# Shaping an antibody Fv against a tail assembly protein

## The starting interface

The starting design is an antibody Fv, whose heavy (HC) and light (LC) variable domains sit against a largely helical face of a tail assembly protein. All structures and binding effects described here are computed, and none has been measured.

Target: MTTNSPVVVTMKDIRACKMCSGGTRDFFRRHNMDWSKFLAEGLPEEQFIATGDAMAMQVVNKARERHGR

Starting design: VH: QVQLVESGGGLVKPGGSLRLSCAASGFTMSNRSTNWVRQAPGKGLEWVGRIRSKVLNYTTDHAAPVKGRFAISRDDSENTLYLQMNSLKTEDTAVYYCTTYLFTYDGGELTWKPVWGQGTMVTVSS VL: DIQMTQSPSSLSASVGDRVTITCRAGQSSYKSVNWYQQKPGKAPKLLIYAASTLQSGVPSRFSGSGSGTDFTLTISSLQREDFATYYCQQQSPPWSFGGGTKVEIK

This is the structural model for those sequences.
Amino acid sequence: MTTNSPVVVTMKDIRACKMCSGGTRDFFRRHNMDWSKFLAEGLPEEQFIATGDAMAMQVVNKARERHGR
Amino acid sequence: QVQLVESGGGLVKPGGSLRLSCAASGFTMSNRSTNWVRQAPGKGLEWVGRIRSKVLNYTTDHAAPVKGRFAISRDDSENTLYLQMNSLKTEDTAVYYCTTYLFTYDGGELTWKPVWGQGTMVTVSS
Amino acid sequence: DIQMTQSPSSLSASVGDRVTITCRAGQSSYKSVNWYQQKPGKAPKLLIYAASTLQSGVPSRFSGSGSGTDFTLTISSLQREDFATYYCQQQSPPWSFGGGTKVEIK
């Protein structure tokens, strides 16, 4: 998969999917994703896509919408 | 054309070992987490373990009944996933599936689609 | 780990019936719940992902609903080809599956 510029997922995208922060933190733990880095600067969409989780796909779609994609 | 094919199943005595392979064709596995799922004859589906992609540091997890006995590895250059099964027990008798996922871009949305192999039978019996 | 309790374990129904299968997660799995159909000797086939999204090529008589802990698969008008075993799956690691529901035609 080729991207021109990476889409960065942030807490805005979690909220757009109407997901609670506590469950999102647990999702990060279960996928070995860095919660502190996510809160501070977000994470690239590739990490969400790499989880293979259908819910993570919804979050990526929201981030792409926010970036105009 | 998109396909996963498991191989390496067979009959083995308790305490023995087997190595299963899962070969992908028609797509590249390298950036995808992949999972092993098993199904004992006449029983439900049971998750066995996963290996994450390079983006998630190739880390693995295993279900409690197989932890310490099974190990998952991958060879991205050969587009193949492996399950090493050691210290096999009769309760490990099952069809073993590998599964992964595809994302496709469809008019402004990424859509999720799983890929499952056909399974390979492992029988652990005296 | 999130346990999935699926009910019923089996049911008998006639062609044309509305069939409802439920899964309860022991703790919230958000919308990370999928539904599969499995026929003997075959790999599971995805019907519904992310709780309610119908997979491409799956007939519209299948629908899914729920979020959090309670999830439902509905077949609005059962067809003969729908005779199979159905599984829910929560997709948060570690994955877990419901015990399955065998749908038999009366």

Numbering runs sequentially along each chain, without an antibody numbering scheme. Binder residues carry HC or LC, and residues without a prefix belong to the target.

At the centre, the target's Ile49 to Ala54 segment passes from a helix through a short loop into another helix. HC Ser33, HC Tyr101, HC Trp112 and LC Gln91 hydrogen-bond to its backbone. On one side, HC Leu110 reaches Met57, Asn61 and Arg64. On the other, LC Tyr30 lies against Cys20 and Gly23, and LC Pro93 against Arg30 and His31.

Each step edits the baseline, meaning the best design so far.

## CDR-L3 and the contacts around Ala50

Step 1 is HC Y105W/LC Q91R. HC Tyr105, in CDR-H3, only grazes Arg64 and Arg69, while LC Gln91, in CDR-L3, packs against Asp53 and hydrogen-bonds to the backbone of Gly52 and Ala54. The likely result is a large loss of affinity. No reliable pose emerges, and this step cannot apportion the loss between the edits.

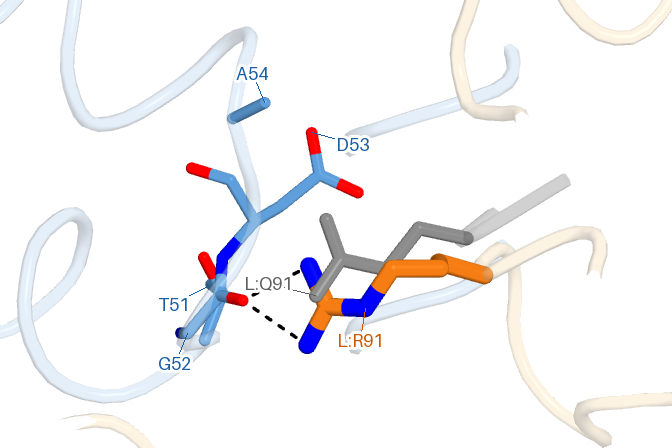
LC Q91R beside target Thr51 to Ala54, with the old side chain gray, the new one orange and target residues blue. The close-ups each come from a single predicted structure, whose polar contacts are dashed; the text follows the consensus of the predictions, so the two can differ.

Step 2 tries LC Q91K alone, replacing the same backbone-binding amide. With lysine introduced, predicted affinity falls sharply, and the pose is again uncertain. A positive charge might seem suited to Asp53, but lysine probably cannot reproduce glutamine's hydrogen-bond geometry.

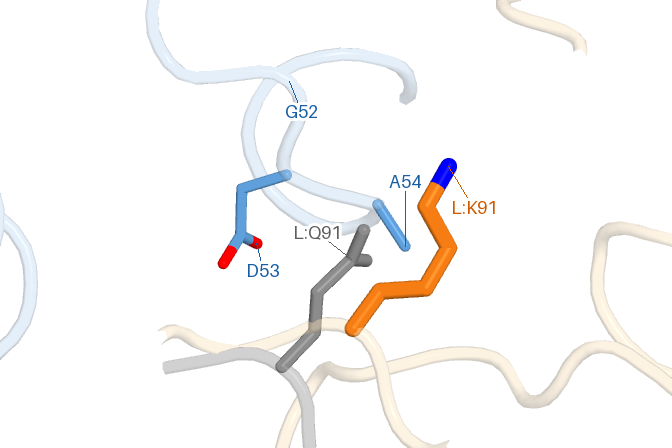
LC Q91K beside target Gly52, Asp53 and Ala54.

Step 3, HC S33Y, changes the CDR-H1 serine that hydrogen-bonds to the Ala50 backbone. This binder is predicted to underperform the baseline. It has no dependable pose, though a plausible explanation is that an aromatic ring will not fit where a short hydroxyl side chain meets the target.

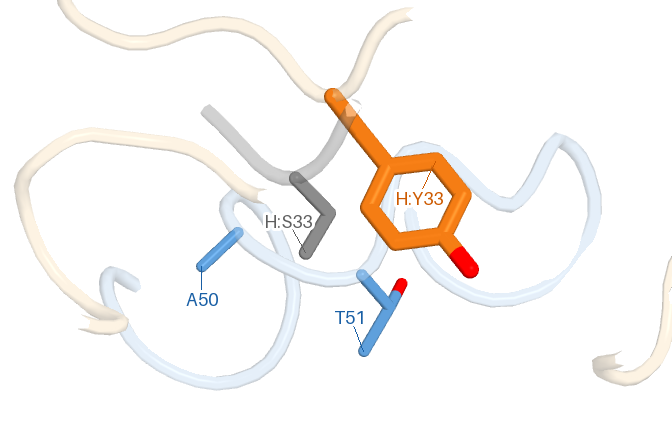
HC S33Y beside target Ala50 and Thr51.

Step 4 is HC L56I/LC P93Q. HC Leu56, in CDR-H2, rests on Ala50 and Thr51, and LC Pro93 packs against Arg30 and His31 while its backbone hydrogen-bonds to Arg30. The pair is likely to be strongly detrimental to binding. The complex cannot be placed with confidence. Losing proline may loosen CDR-L3, but the branching of isoleucine could also be responsible.

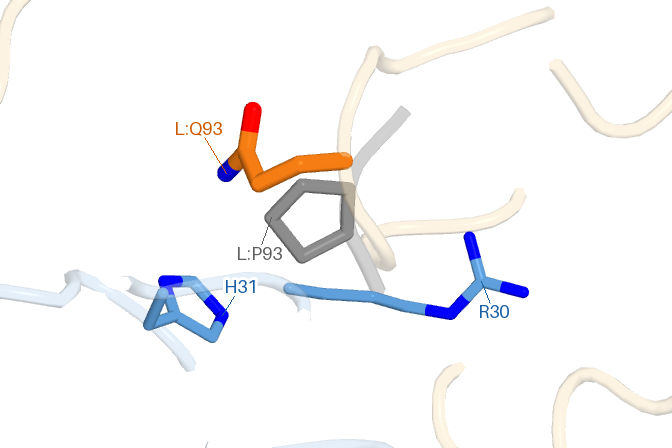
LC P93Q beside target Arg30 and His31.

Step 5, HC S33T, returns to the serine bonded to Ala50. Computed affinity increases, and this variant becomes the baseline. Threonine retains the backbone hydrogen bond. The contacts do not explain the gain, although the added methyl group may steady the hydroxyl without demanding as much room as tyrosine.

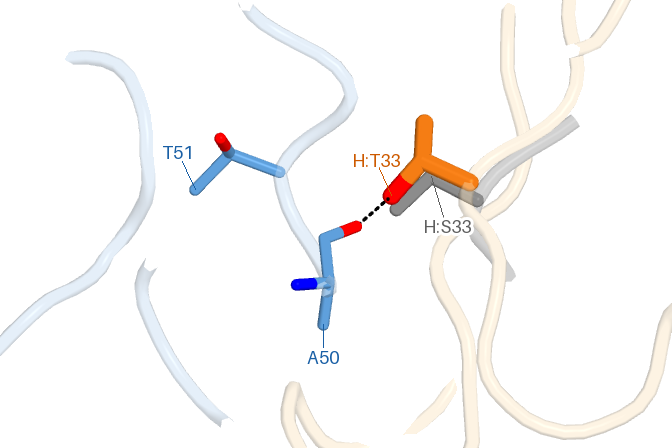
HC S33T beside target Ala50 and Thr51.

Step 6, LC Q91T, shortens the side chain that reaches Gly52, Asp53 and Ala54. The modelled interaction is greatly weakened, with no trustworthy pose. Threonine is polar but probably too short. Together with lysine and arginine, it suggests that this position needs both the reach and the neutral amide of glutamine.

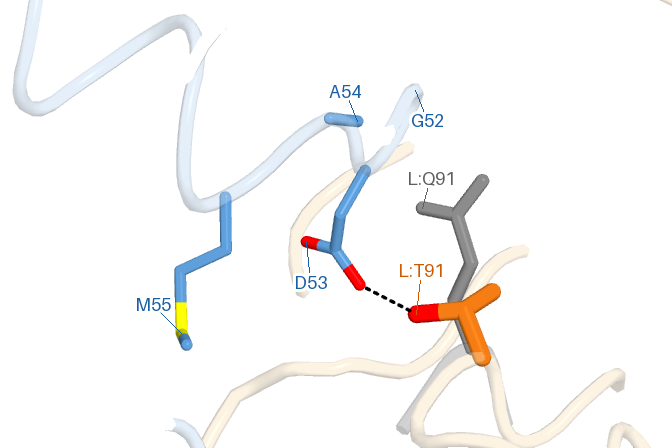
LC Q91T beside target Gly52 to Met55.

## Around Gly52 and Met57

Step 7, LC A50R, enlarges a CDR-L2 residue that only brushes Met55 and Gln58. Affinity probably drops. The arginine packs against Met57, but HC Trp112 exchanges its Gly52 hydrogen bond for packing, HC Val55 leaves Ala50 and LC Ile2 leaves Arg30. The long side chain seems to shift the whole interface.

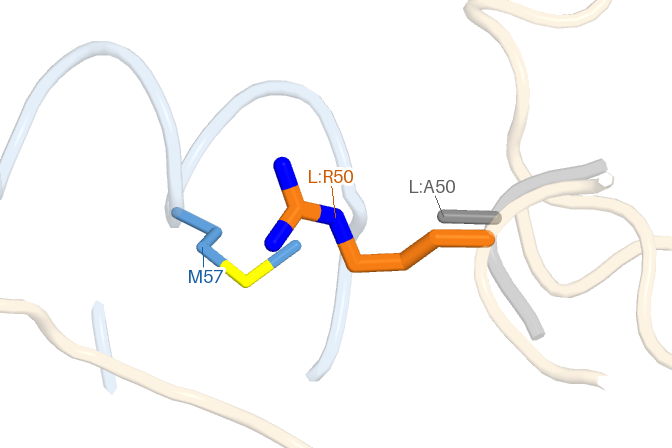
LC A50R beside target Met57, with the old binder laid onto the new pose.

Step 8 is HC Y101Q. In the baseline, this CDR-H3 tyrosine hydrogen-bonds to the backbone of Ile49 and Ala50 and packs against Ile49, Gly52 and Met57. With glutamine introduced, predicted affinity falls. Only the packing on Gly52 remains, suggesting that the flexible amide replaces neither the ring's surface nor its well-placed hydroxyl.

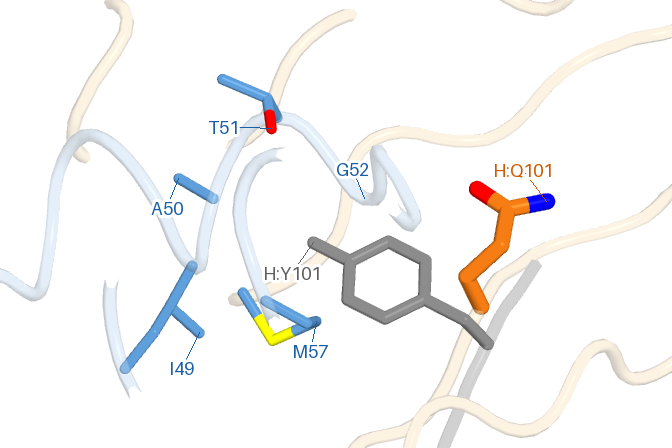
HC Y101Q beside target Ile49 to Gly52 and Met57.

Step 9, HC Y101N/LC S32Y, replaces that tyrosine along with a CDR-L1 serine now in marginal contact with Asp53 and Met55. The binder is expected to underperform the baseline. HC Asn101 hydrogen-bonds to the Gly52 backbone and LC Tyr32 packs against Met55, but the old HC Tyr101 contacts disappear, as does the bond from HC Trp112 to Gly52. Either edit could account for the loss.

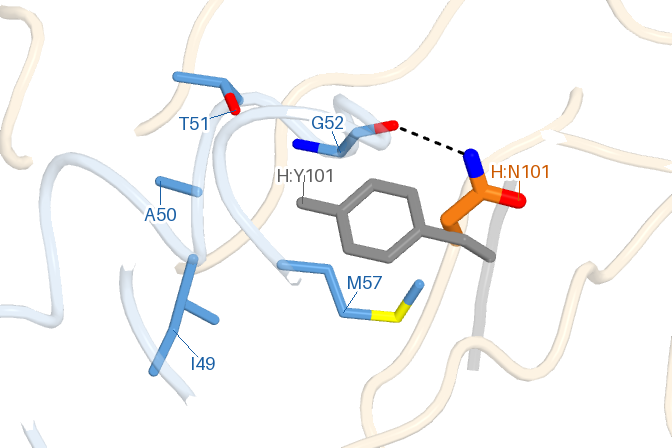
HC Y101N beside target Ile49 to Gly52 and Met57.

## The flanks of the site

Step 10 is HC R52N/LC S92R. HC Arg52, in CDR-H2, hydrogen-bonds to the Arg30 backbone, whereas LC Ser92, in CDR-L3, hardly meets Arg30 and Asp53. The pair is likely beneficial for binding and is carried forward.

HC Asn52 makes no lasting target contact. LC Arg92, however, forms a salt bridge with Asp26, hydrogen-bonds to the Gly23 backbone and packs against Phe27 and Arg30. LC Tyr30 also gains contact with Gly22 and Asp26. Arginine suits this helix because its aliphatic stem can cover nonpolar surface while its charged tip reaches the acid. That is an attractive explanation, but neither edit is tested alone.

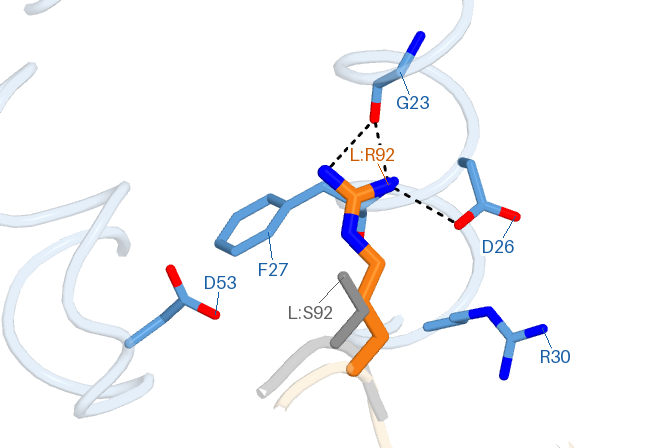
LC S92R beside target Gly23, Asp26, Phe27, Arg30 and Asp53.

Step 11, HC E109R, reverses the charge of a CDR-H3 residue that just skims Asn61. Computed affinity increases, and the edit joins the baseline. HC Arg109 packs against Asn61 and forms a salt bridge with Glu65, while the HC Gly108 backbone gains a hydrogen bond to Arg64. The gain plausibly comes from replacing a like charge near Glu65 with a complementary one.

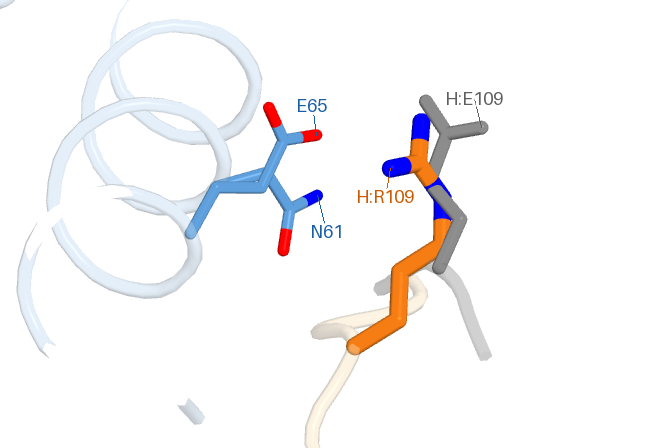
HC E109R beside target Asn61 and Glu65.

## CDR-H3 and the neighbouring loops

Step 12, HC F103G, removes a CDR-H3 ring that packs against Ile49. The modelled interaction is weakened, so phenylalanine stays. Glycine scarcely reaches Met57, and the HC Gly108 bond to Arg64 is lost. The edit probably both uncovers hydrophobic surface and makes the loop more flexible.

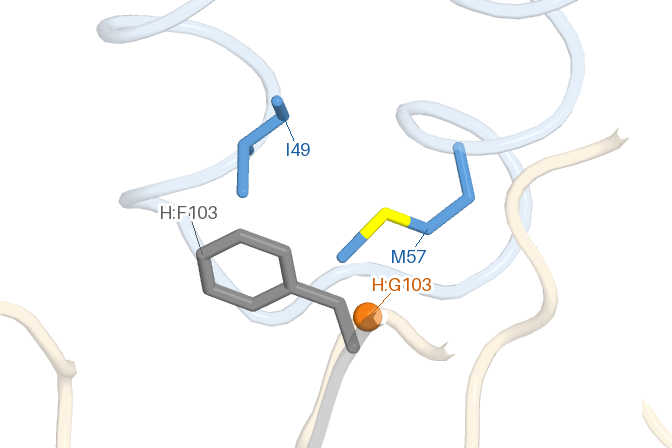
HC F103G beside target Ile49 and Met57.

Step 13 is HC N31K/LC S32Y. HC Asn31, in CDR-H1, has no persistent target contact, and LC Ser32 lightly touches Met55. The probable outcome is a loss of affinity. The lysine only grazes Ala50 and the tyrosine packs against Met55. HC Asn52 gains a hydrogen bond to the target's Asn32, but HC Val55 and HC Leu56 lose their hold on Ala50, suggesting a shifted fit.

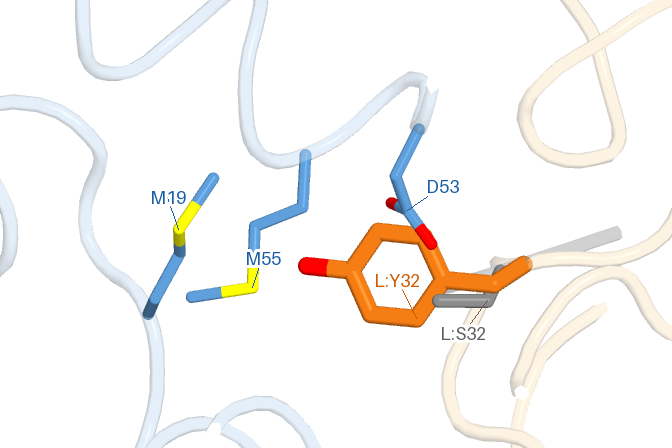
LC S32Y beside target Met19, Asp53 and Met55.

Step 14, HC S53A, removes the hydroxyl from a CDR-H2 serine at the fringe of Ala50. Predicted affinity holds roughly steady, and the baseline is retained. Alanine makes equally little contact, so the hydroxyl appears dispensable. HC Val55 and HC Leu56 leave Ala50 here too, while other packing appears, so that change alone need not weaken a design.

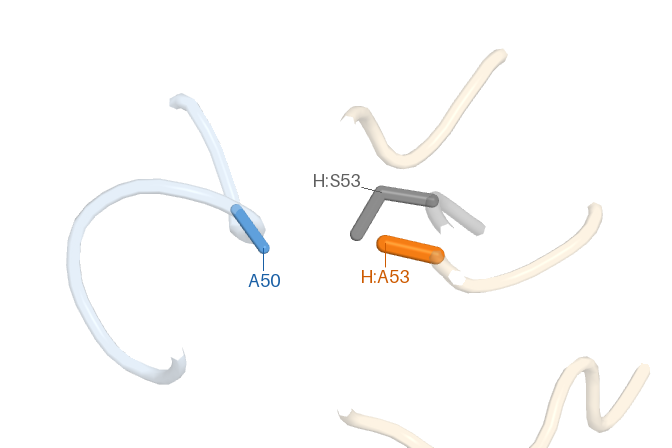
HC S53A beside target Ala50.

Step 15 isolates LC S32Y, at the serine lying near Met55. This binder is predicted to underperform the baseline by a wide margin. Tyrosine again packs against Met55, but HC Tyr101 loses its hydrogen bond to Ile49 and CDR-H2 slips off Ala50. The ring may act as a wedge that disturbs the central contacts. It could also explain the losses in steps 9 and 13, although the contacts do not show why those are smaller.

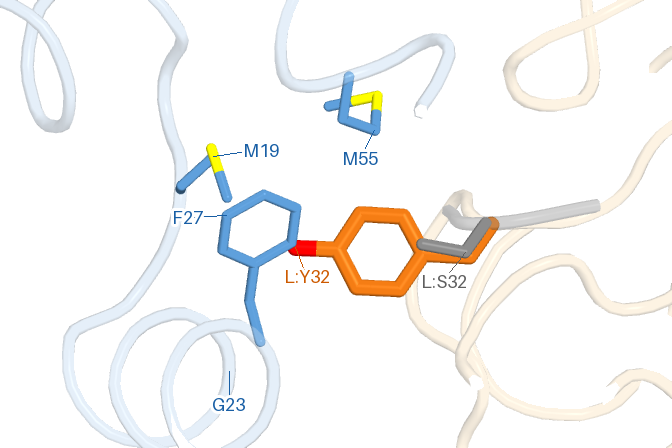
LC S32Y beside target Met19, Gly23, Phe27 and Met55.

Step 16 is HC Y101N/HC P114N. The tyrosine binds the Ile49 and Ala50 backbone and packs against Gly52 and Met57, while the CDR-H3 proline has no steady contact with the target. The pair is likely neutral for binding and is not adopted.

HC Asn101 hydrogen-bonds to the Gly52 backbone, HC Phe103 and HC Trp112 gain packing on Gly52, and HC Asn114 stays clear of the target. Tyrosine is therefore replaceable in this setting. Asparagine's backbone bond, which glutamine lacks, may compensate, though the second edit could also contribute.

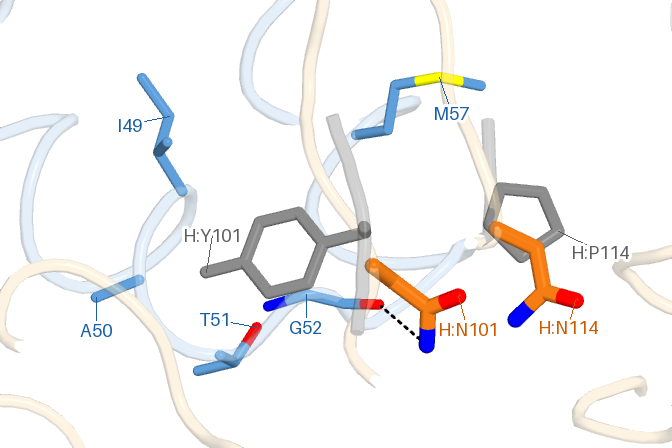
HC Y101N/HC P114N with target Ile49 to Gly52 and Met57.

Step 17 is HC V55I/HC T104V. HC Val55, in CDR-H2, packs against Gln47 and Ala50, and HC Thr104, in CDR-H3, makes no regular contact. Computed affinity decreases. Isoleucine moves onto Glu46, and the new valine remains away from the target. HC Tyr101 loses Met57, and both HC Tyr105 and HC Gly108 lose Arg64. Either edit might have displaced CDR-H3.

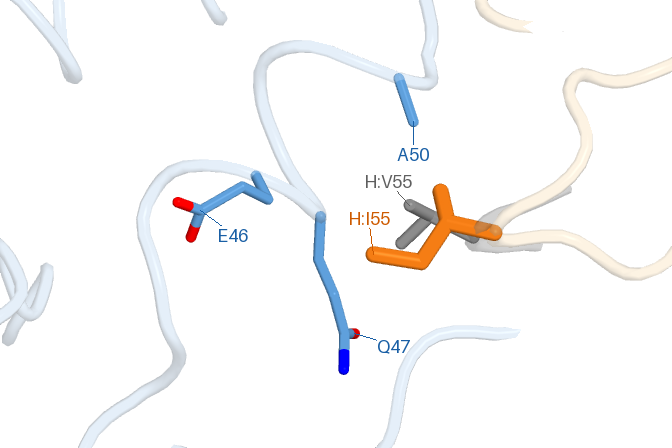
HC V55I beside target Glu46, Gln47 and Ala50.

## The resulting design

The best design carries HC S33T/HC R52N/HC E109R/LC S92R. It is predicted to bind far better than the starting Fv, with moderate confidence in the modelled interface.

Final design: VH: QVQLVESGGGLVKPGGSLRLSCAASGFTMSNRTTNWVRQAPGKGLEWVGRINSKVLNYTTDHAAPVKGRFAISRDDSENTLYLQMNSLKTEDTAVYYCTTYLFTYDGGRLTWKPVWGQGTMVTVSS VL: DIQMTQSPSSLSASVGDRVTITCRAGQSSYKSVNWYQQKPGKAPKLLIYAASTLQSGVPSRFSGSGSGTDFTLTISSLQREDFATYYCQQQRPPWSFGGGTKVEIK

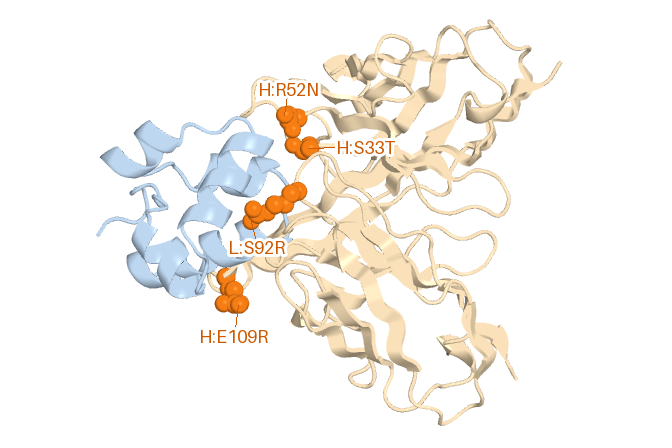
The final complex, with the target pale blue, the binder pale orange and side chains that differ from the start shown as orange spheres.

## What the target wants

At the centre, the predictions favor precise hydrogen bonding to the backbone from Ile49 to Ala54. Glutamine is preferred at LC 91, and a small hydroxyl side chain, especially threonine, at HC 33. HC Trp112 and HC Tyr101 complete this network, although asparagine can stand in for the latter when paired with HC P114N. The hydrophobic patch around Ile49 and Met57 is covered by HC Phe103, HC Leu110 and HC Trp112.

On the flanks, the favored designs point arginines toward acidic residues: HC Arg109 toward Glu65 and LC Arg92 toward Asp26, the latter tested only alongside HC R52N. They also keep LC Pro93 against Arg30 and His31.

The predictions argue against replacing LC Gln91 with a basic or shorter residue, stripping the ring from HC Phe103, or adding bulk at HC 33, LC 32 or LC 50. At those small positions, a new contact appears to be worth less than an undisturbed fit over the central loop.